Q: The target is Host factor I-like protein from Leptonema: MPKQYGAIEQNQLIEKARKRSMAIQIFLKSGVPIRGKVIAHDNHSVFIVTEQGQVLIYKHAISSLSPSRPPARKR

The starting minibinder is: SLKAEKRRVIDAYIKALREGHKRLGLIPKDAVNPVTREDLLAVREVIVRNPEFSDDLKRFGLRFIRGLLAMQ

Predicted complex (target, then binder):
């Protein structure tokens, strides 16, 4: 489930994903989901390697994002 | 710090990608832009020509881009 984050929290999640080589799921405002490994990012964009290739995503195009793993089976 | 310096190199790389895509009209509103081998080669030139980077930082930037080129 994507979570709504403020800009600071989004950047922190992206940086954590980059540092830990965690996959991230990004939902664009267009409704398109993108899943991949964060290679780099700055205030404006995120550079990601996906199964389809390397892409640069503009942060203003992002609707939401979350860690890219199945929800934990907490039960 | 060395980590901050390396981040500056990566930031310069991303900025160069954005500027190159804008010059080519490749940044549509609310879009995702593929990063091609040609993009990576152009950014490599930006990194090596940046007078603010030490030789060590330029080597880091070149290694970073070499890894990305290998994935193309």
């Amino acid at each position: 489930m994507p979570k709504q984050y403020g800009a600071i929290e989004q950047n922190q999640l992206i940086e954590k994903a980059r540092k830990r080589s965690m996959a991230i799921q990004i939902f664009l405002k267009s409704g398109v989901p993108i899943r991949g490994k964060v290679i780099a990012h700055d205030n404006h964009s995120v550079f990601i390697v996906t199964e389809q290739g390397q892409v640069l995503i503009y942060k203003h195009a992002i609707s939401s994002l979350s860690p890219s793993r199945p929800p934990a089976r907490k039960r | 710090s060395l980590k901050a310096e390396k981040r500056r190199v990566i930031d310069a790389y991303i900025k160069a990608l954005r500027e190159g895509h804008k010059r080519l009209g490749l940044i549509p509103k609310d879009a995702v832009n593929p990063v091609t081998r040609e993009d990576l080669l152009a950014v490599r030139e930006v990194i090596v020509r940046n007078p603010e980077f030490s030789d060590d930082l330029k080597r880091f930037g070149l290694r970073f881009i070499r890894g990305l080129l290998a994935m193309q």

A: Every structure and outcome here is a computed prediction, not a laboratory measurement.

Q: What does Leu40Val, in the binder's second helix, do?

A: It comes out behind the starting design in the prediction. Leu40 only grazes target Gln54, yet with the shorter valine the binder has no reliable placement. So faint a contact does not explain the loss.

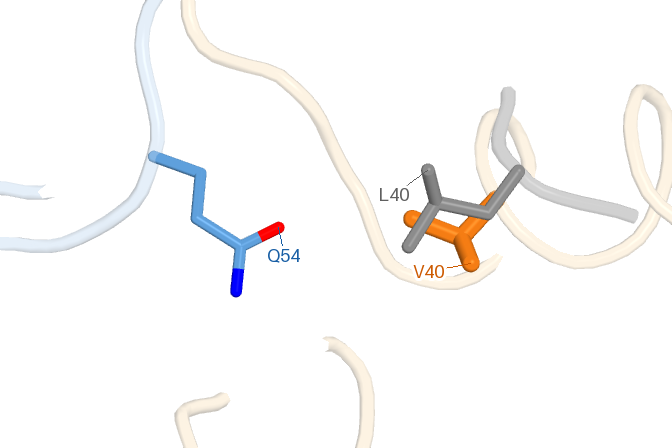
Leu40Val beside target Gln54, with the old side chain gray, the new one orange and target residues blue. Dashes in these pictures mark polar contacts in a single prediction; the text follows the consensus of the predictions, so the two can differ.

Q: What about Arg18Gly/Leu40Gln, in the first and second helices?

A: Predicted binding is greatly reduced. Binder Arg18 forms a salt bridge with target Asp42, hydrogen bonds to Ser45 and lies against His44 and Tyr58. Glycine has no side chain to do this, and the modelled complex becomes uncertain, though the polar glutamine at position 40 may share the blame.

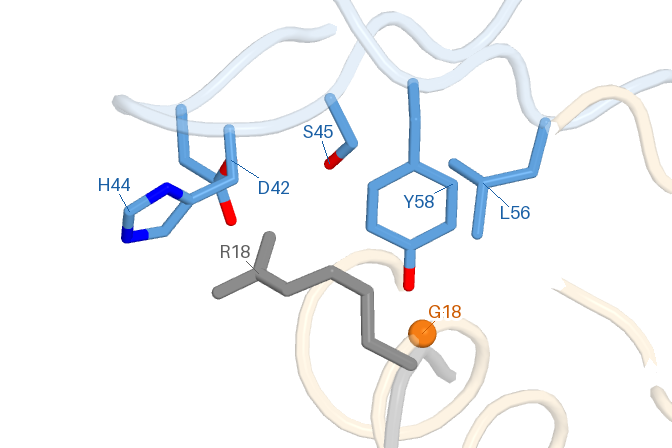
Arg18Gly with target Asp42, His44, Ser45 and Tyr58.

Q: How does Asn33Gly, in the binder's strand, fare?

A: It falls behind in the prediction, with no dependable binding geometry. Asn33 makes a backbone hydrogen bond with target Leu56. Glycine could make that bond too, but its flexibility may loosen the strand.

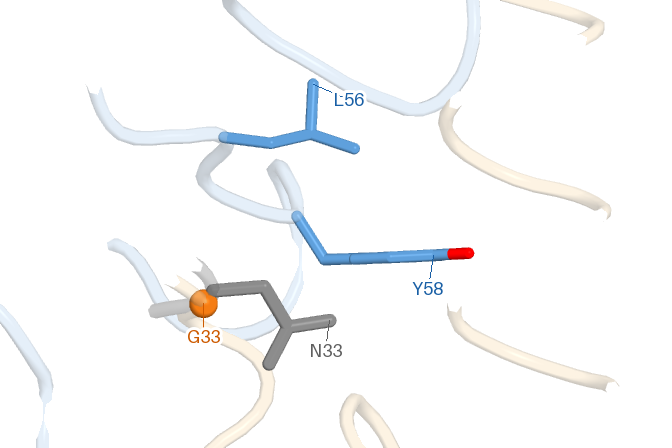
Asn33Gly with target Leu56 and Tyr58.

Q: And Arg18His/His21Arg, both in the first helix?

A: Predicted binding is reduced, and the new contacts are unclear. Histidine is shorter than arginine and mostly neutral, so it probably cannot keep the salt bridge to target Asp42. An arginine at position 21, where histidine only brushes target Leu56, does not appear to compensate.

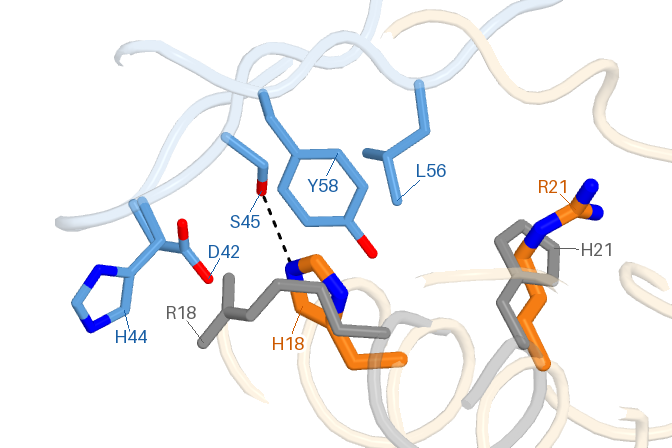
Arg18His/His21Arg with target Asp42, Ser45, Leu56 and Tyr58.

Q: What happens with Ile14Tyr, in the same helix?

A: This step comes out far behind in the prediction. Ile14 rests against target Ala40 and His41, and with tyrosine the binder finds no convincing fit. The long, rigid side chain may be too large for the space against that target strand.

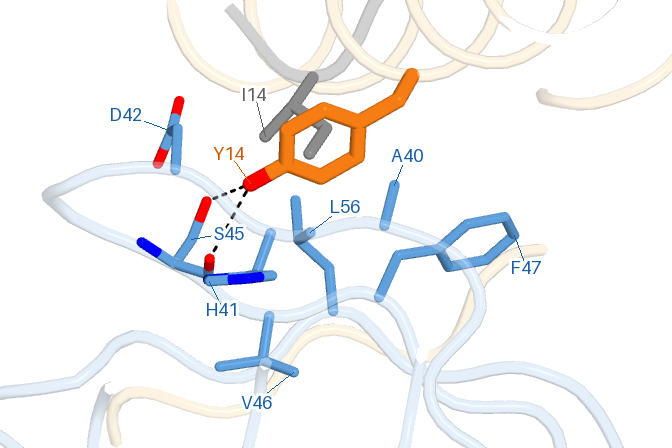
Ile14Tyr with target Ala40, His41, Asp42 and Phe47.

Q: What of Ile10Leu/Asn33Asp, in the first helix and the strand?

A: The pair reduces predicted binding and leaves the arrangement in doubt. Ile10 has only a marginal contact with target Ala40, while Asn33 pairs with the backbone of target Leu56. Aspartate adds a charge and generally suits strands poorly, but neither replacement is tested alone.

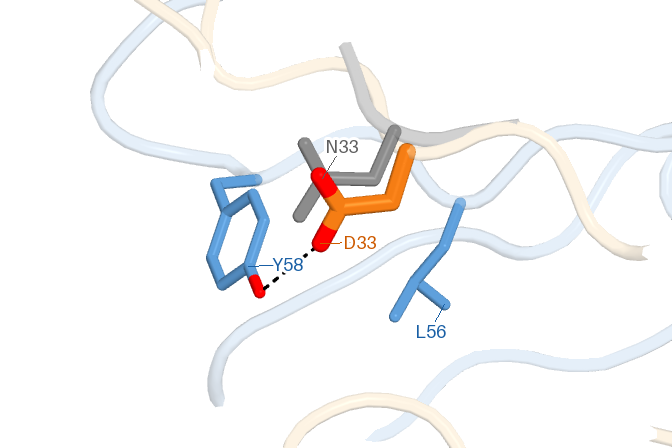
Asn33Asp with target Leu56 and Tyr58.

Q: And Ile14Tyr/Asn33Gln, in those same segments?

A: The prediction puts it far behind. Neither the packing against target Ala40 and His41 nor the pairing with Leu56 can be reliably placed. Ile14Tyr alone already causes a large loss, so this says little about glutamine.

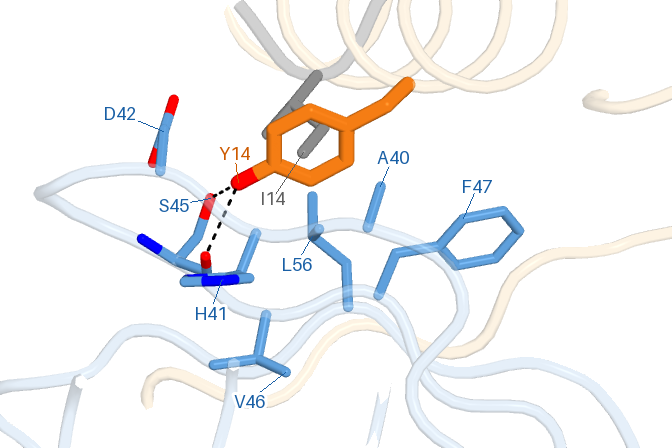
Ile14Tyr with target Ala40, His41, Ser45 and Phe47.

Q: How does Ile14His/Arg18Gln, on neighboring turns of the first helix, compare?

A: Predicted binding is essentially unchanged, so the starting design remains the running best. His14 keeps the contacts with target Ala40 and His41, adds Asp42 and Phe47, and hydrogen bonds to Ser45. Gln18 hydrogen bonds to target Asp42 and Ser45, but gives up the salt bridge and the packing against His44 and Tyr58.

Elsewhere, binder Arg7 reaches the target's own Arg18 and the backbone of its Ile39, and binder Leu17 takes over from Tyr13 against target Phe47. The gains and losses plausibly cancel.

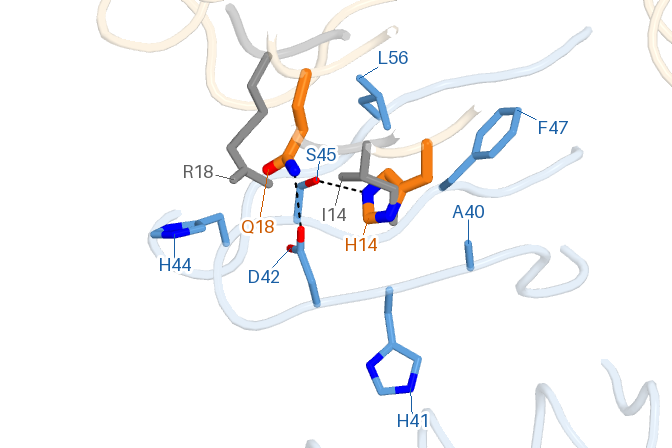
Ile14His/Arg18Gln with target Ala40, His41, Asp42, Ser45 and Phe47.

Q: What does Leu17Glu/Asp30Tyr do, in the first helix and the following loop?

A: It sharply reduces predicted binding, and no trustworthy complex emerges. Leu17 only skims target Leu56, as Asp30 does target Ala61. A charge near the hydrophobic Leu56 could be costly, as could a bulky ring in the loop, but these light contacts cannot settle which matters.

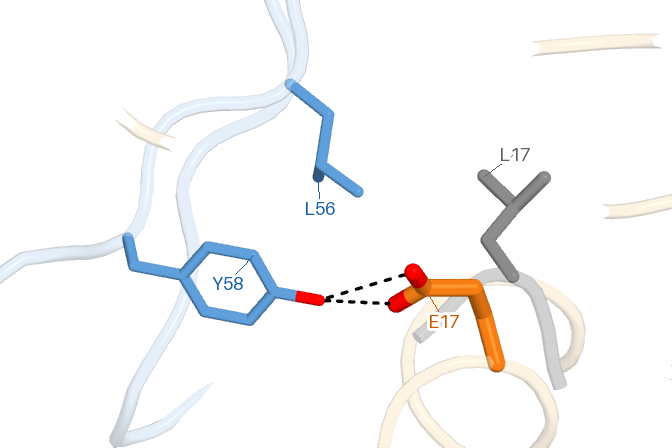
Leu17Glu with target Leu56 and Tyr58.

Q: And His21Val, in the first helix?

A: It comes out behind in the prediction, with the binder's position unresolved. His21 hardly meets target Leu56, so the contacts offer little explanation.

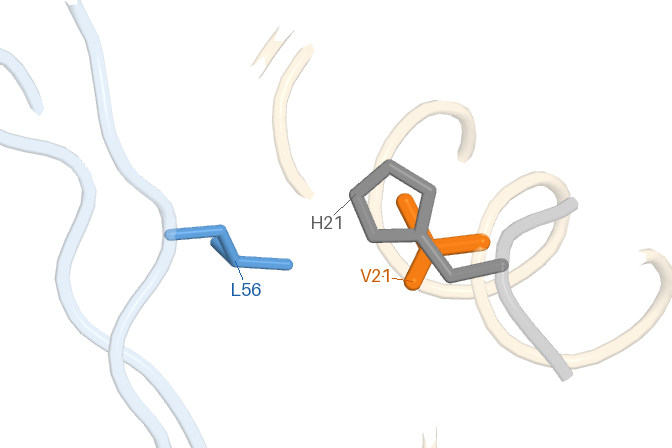
His21Val with target Leu56.

Q: What about Leu17Val/Val32Leu, in the first helix and the strand?

A: Predicted binding is much reduced, and the fit becomes uncertain. Val32 nestles among target Leu28, Ile34, Val55 and Ile57, whereas Leu17 only grazes target Leu56. Leucine may crowd that hydrophobic patch. Valine also generally prefers strands and leucine helices, so both replacements could contribute.

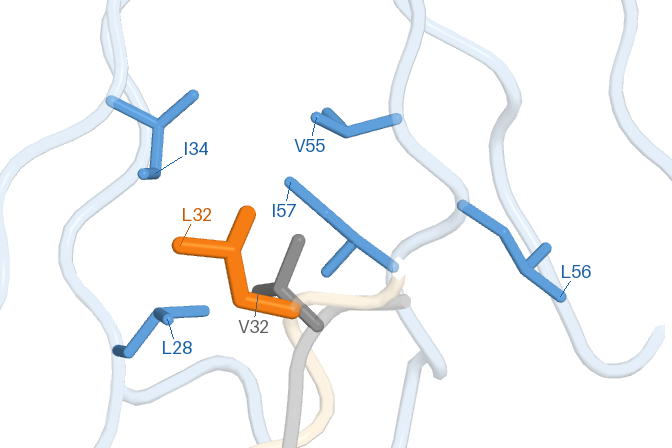
Val32Leu with target Leu28, Ile34, Val55 and Ile57.

Q: How does Leu68Arg, in the third helix, turn out?

A: It trails the running best in the prediction. Like leucine, arginine touches target Phe47 and keeps a backbone hydrogen bond to Gln54, but its other packing shifts from Gln54 to Ile39. Binder Gln72 also loses its hydrogen bond to target Gln54. A long, charged side chain seems to suit this largely hydrophobic spot less well.

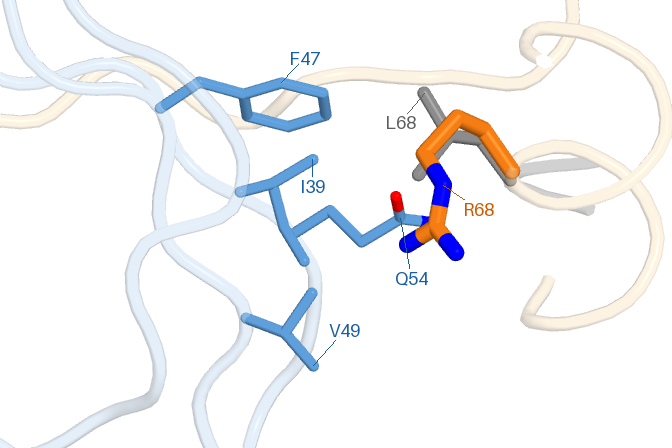
Leu68Arg with target Ile39, Phe47, Val49 and Gln54.

Q: And Gln72Thr, at the binder's C terminus?

A: Predicted binding is reduced. Gln72 hydrogen bonds to target Gln54, which threonine scarcely reaches. Threonine is also polar, but is probably too short to span the gap.

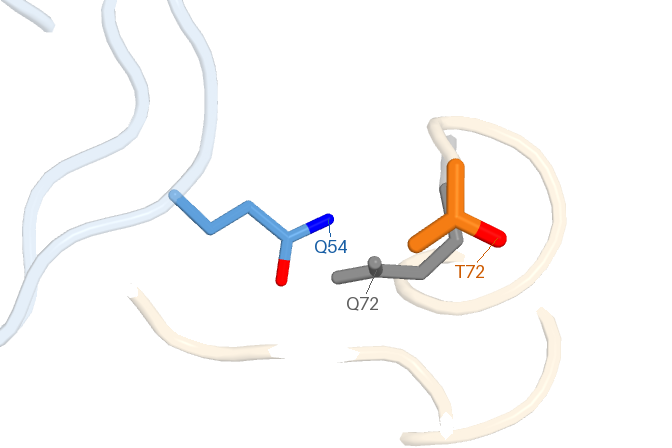
Gln72Thr with target Gln54.

Q: What comes of Arg18Tyr/Leu68Arg, in the first and third helices?

A: It lands far behind in the prediction, without a credible placement. The loss exceeds that of Leu68Arg alone, suggesting that tyrosine adds to the damage, perhaps because a neutral ring cannot replace the salt bridge to target Asp42.

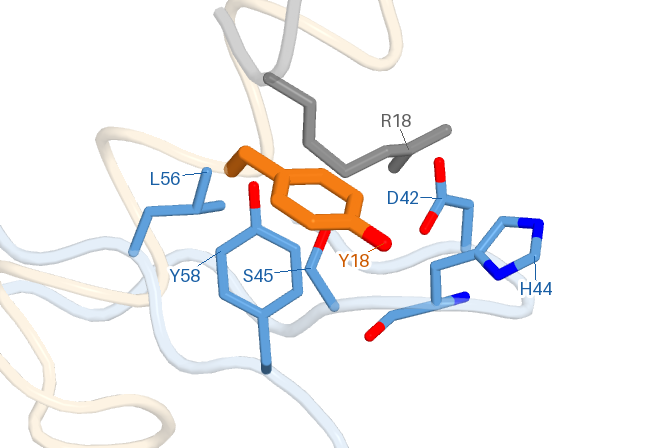
Arg18Tyr laid onto the earlier design's pose, with target Asp42, His44, Ser45 and Tyr58.

Q: What about Met71Tyr/Gln72Ser, where the third helix ends?

A: This step reduces predicted binding, and its contacts cannot be assigned with confidence. Met71 lies against target Val49, and Gln72 bonds to target Gln54. A stiff ring may fit less well than flexible methionine, and serine may lack reach, as threonine seems to, but the effects are not separated.

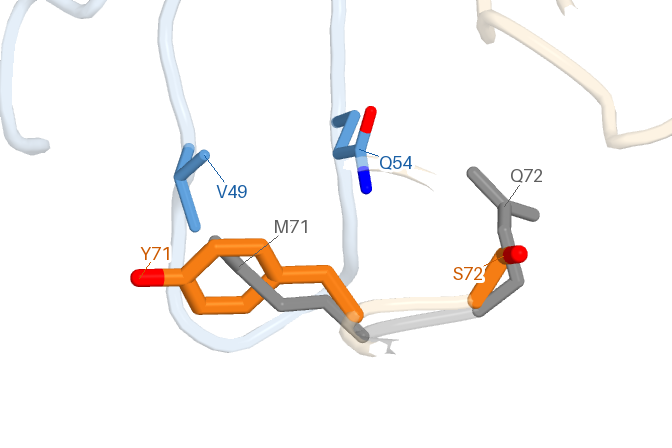
Met71Tyr/Gln72Ser with target Val49 and Gln54.

Q: And Ala31Gly, in the loop just before the binder's strand?

A: It comes out far ahead in the prediction and becomes the running best. Ala31 only brushes target Leu56, Tyr58 and Ala61, whereas Gly31 forms a hydrogen bond from backbone to backbone with Tyr58. Losing the methyl group probably lets the loop approach or bend so as to extend the strand pairing. Binder Asp30 also settles against target Ser30, and binder Leu17 replaces Tyr13 against target Phe47.

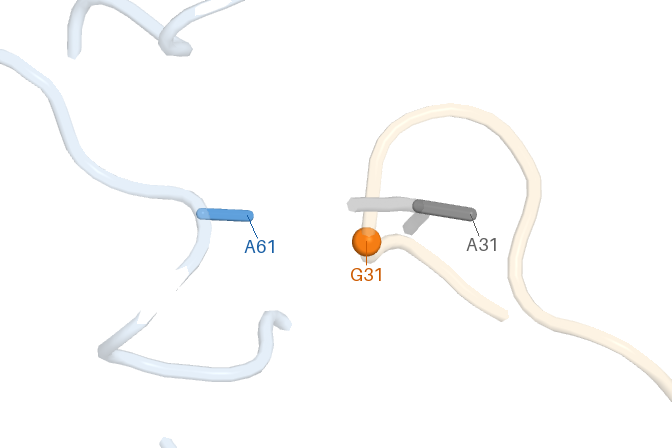
Ala31Gly with target Ala61.

Q: With Gly31 carried forward, what does Arg18Ser do in the first helix?

A: Predicted binding is reduced, so arginine stays. Serine still touches target Tyr58, but loses the salt bridge to Asp42, the hydrogen bond to Ser45 and the contact with His44. Binder Tyr13 returns to target Phe47 without making up the difference. This single replacement suggests that reaching those polar partners matters.

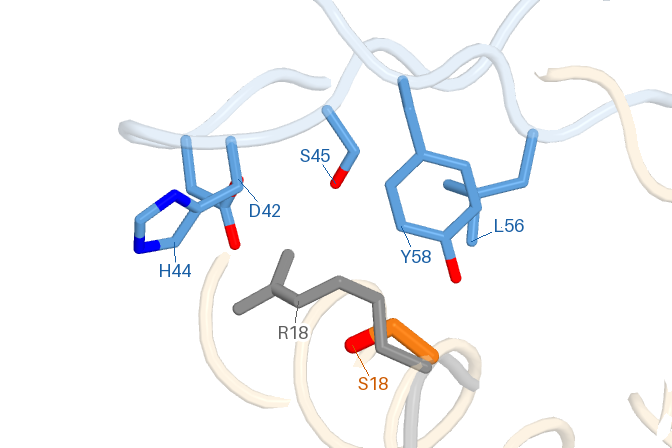
Arg18Ser with target Asp42, His44, Ser45 and Tyr58.

Q: How does Tyr13Phe/Ile14Leu, also in the first helix, fare?

A: Predicted binding is improved, and both replacements join the running best. Tyr13 has no steady target contact, while Phe13 sits against target Phe47. Leu14 keeps the contacts that Ile14 now makes with target Ala40, His41 and Asp42, and adds Phe47. Fuller hydrophobic cover of that ring may explain the gain, though neither replacement can take the credit alone.

Binder Leu17 also gains contact with target Leu56. As possible costs, binder Asp11 comes near the like-charged target Asp42, and binder Leu68 stops packing against target Gln54.

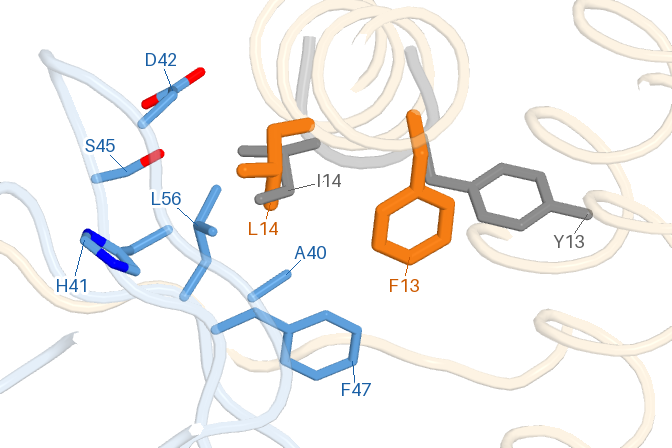
Tyr13Phe/Ile14Leu with target Ala40, His41, Asp42 and Phe47.

Q: Which design ranks highest overall?

A: The one carrying Tyr13Phe/Ile14Leu/Ala31Gly, which comes out far ahead of the start in the prediction and has a confidently modelled interface.

Its sequence is: SLKAEKRRVIDAFLKALREGHKRLGLIPKDGVNPVTREDLLAVREVIVRNPEFSDDLKRFGLRFIRGLLAMQ

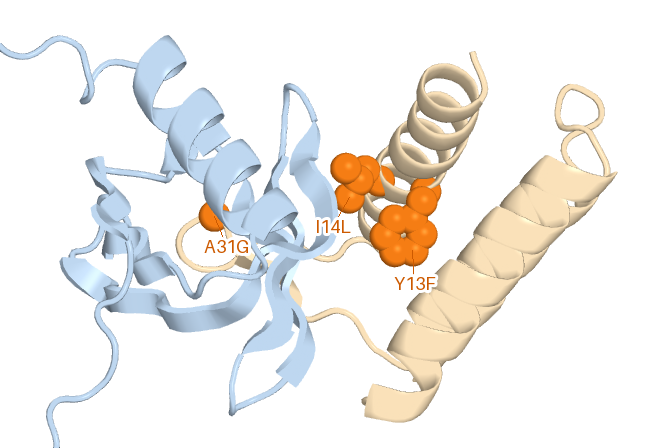
The whole final complex, with the target pale blue, the binder pale orange and the side chains that differ from the start as orange spheres.

Q: What does this target want from a binder?

A: The predictions favor backbone pairing along an exposed target strand, with binder Gly31, Asn33 and Val35 bonding to target Tyr58, Leu56 and Gln54, respectively. Glycine helps at loop position 31 but hurts at strand position 33, and between them the compact Val32 fills a hydrophobic patch.

They also favor hydrophobic side chains around target Phe47, supplied by binder Phe13, Leu14, Leu17, Val35 and Leu68. Nearby, binder Phe64 and Met71 cover target Ile39 and Val49. Polar contacts appear to need reach: binder Arg18 to target Asp42 and Ser45, and binder Gln72 to target Gln54. Glutamine at 18 holds level in its one appearance, alongside His14.

On the binder, the predictions argue against tyrosine at 14, arginine at 68, short side chains at 18 or 72, and valine at 21 or 40. Glutamate or valine at 17 and leucine at 32 also look unfavorable, though that evidence comes only from paired replacements.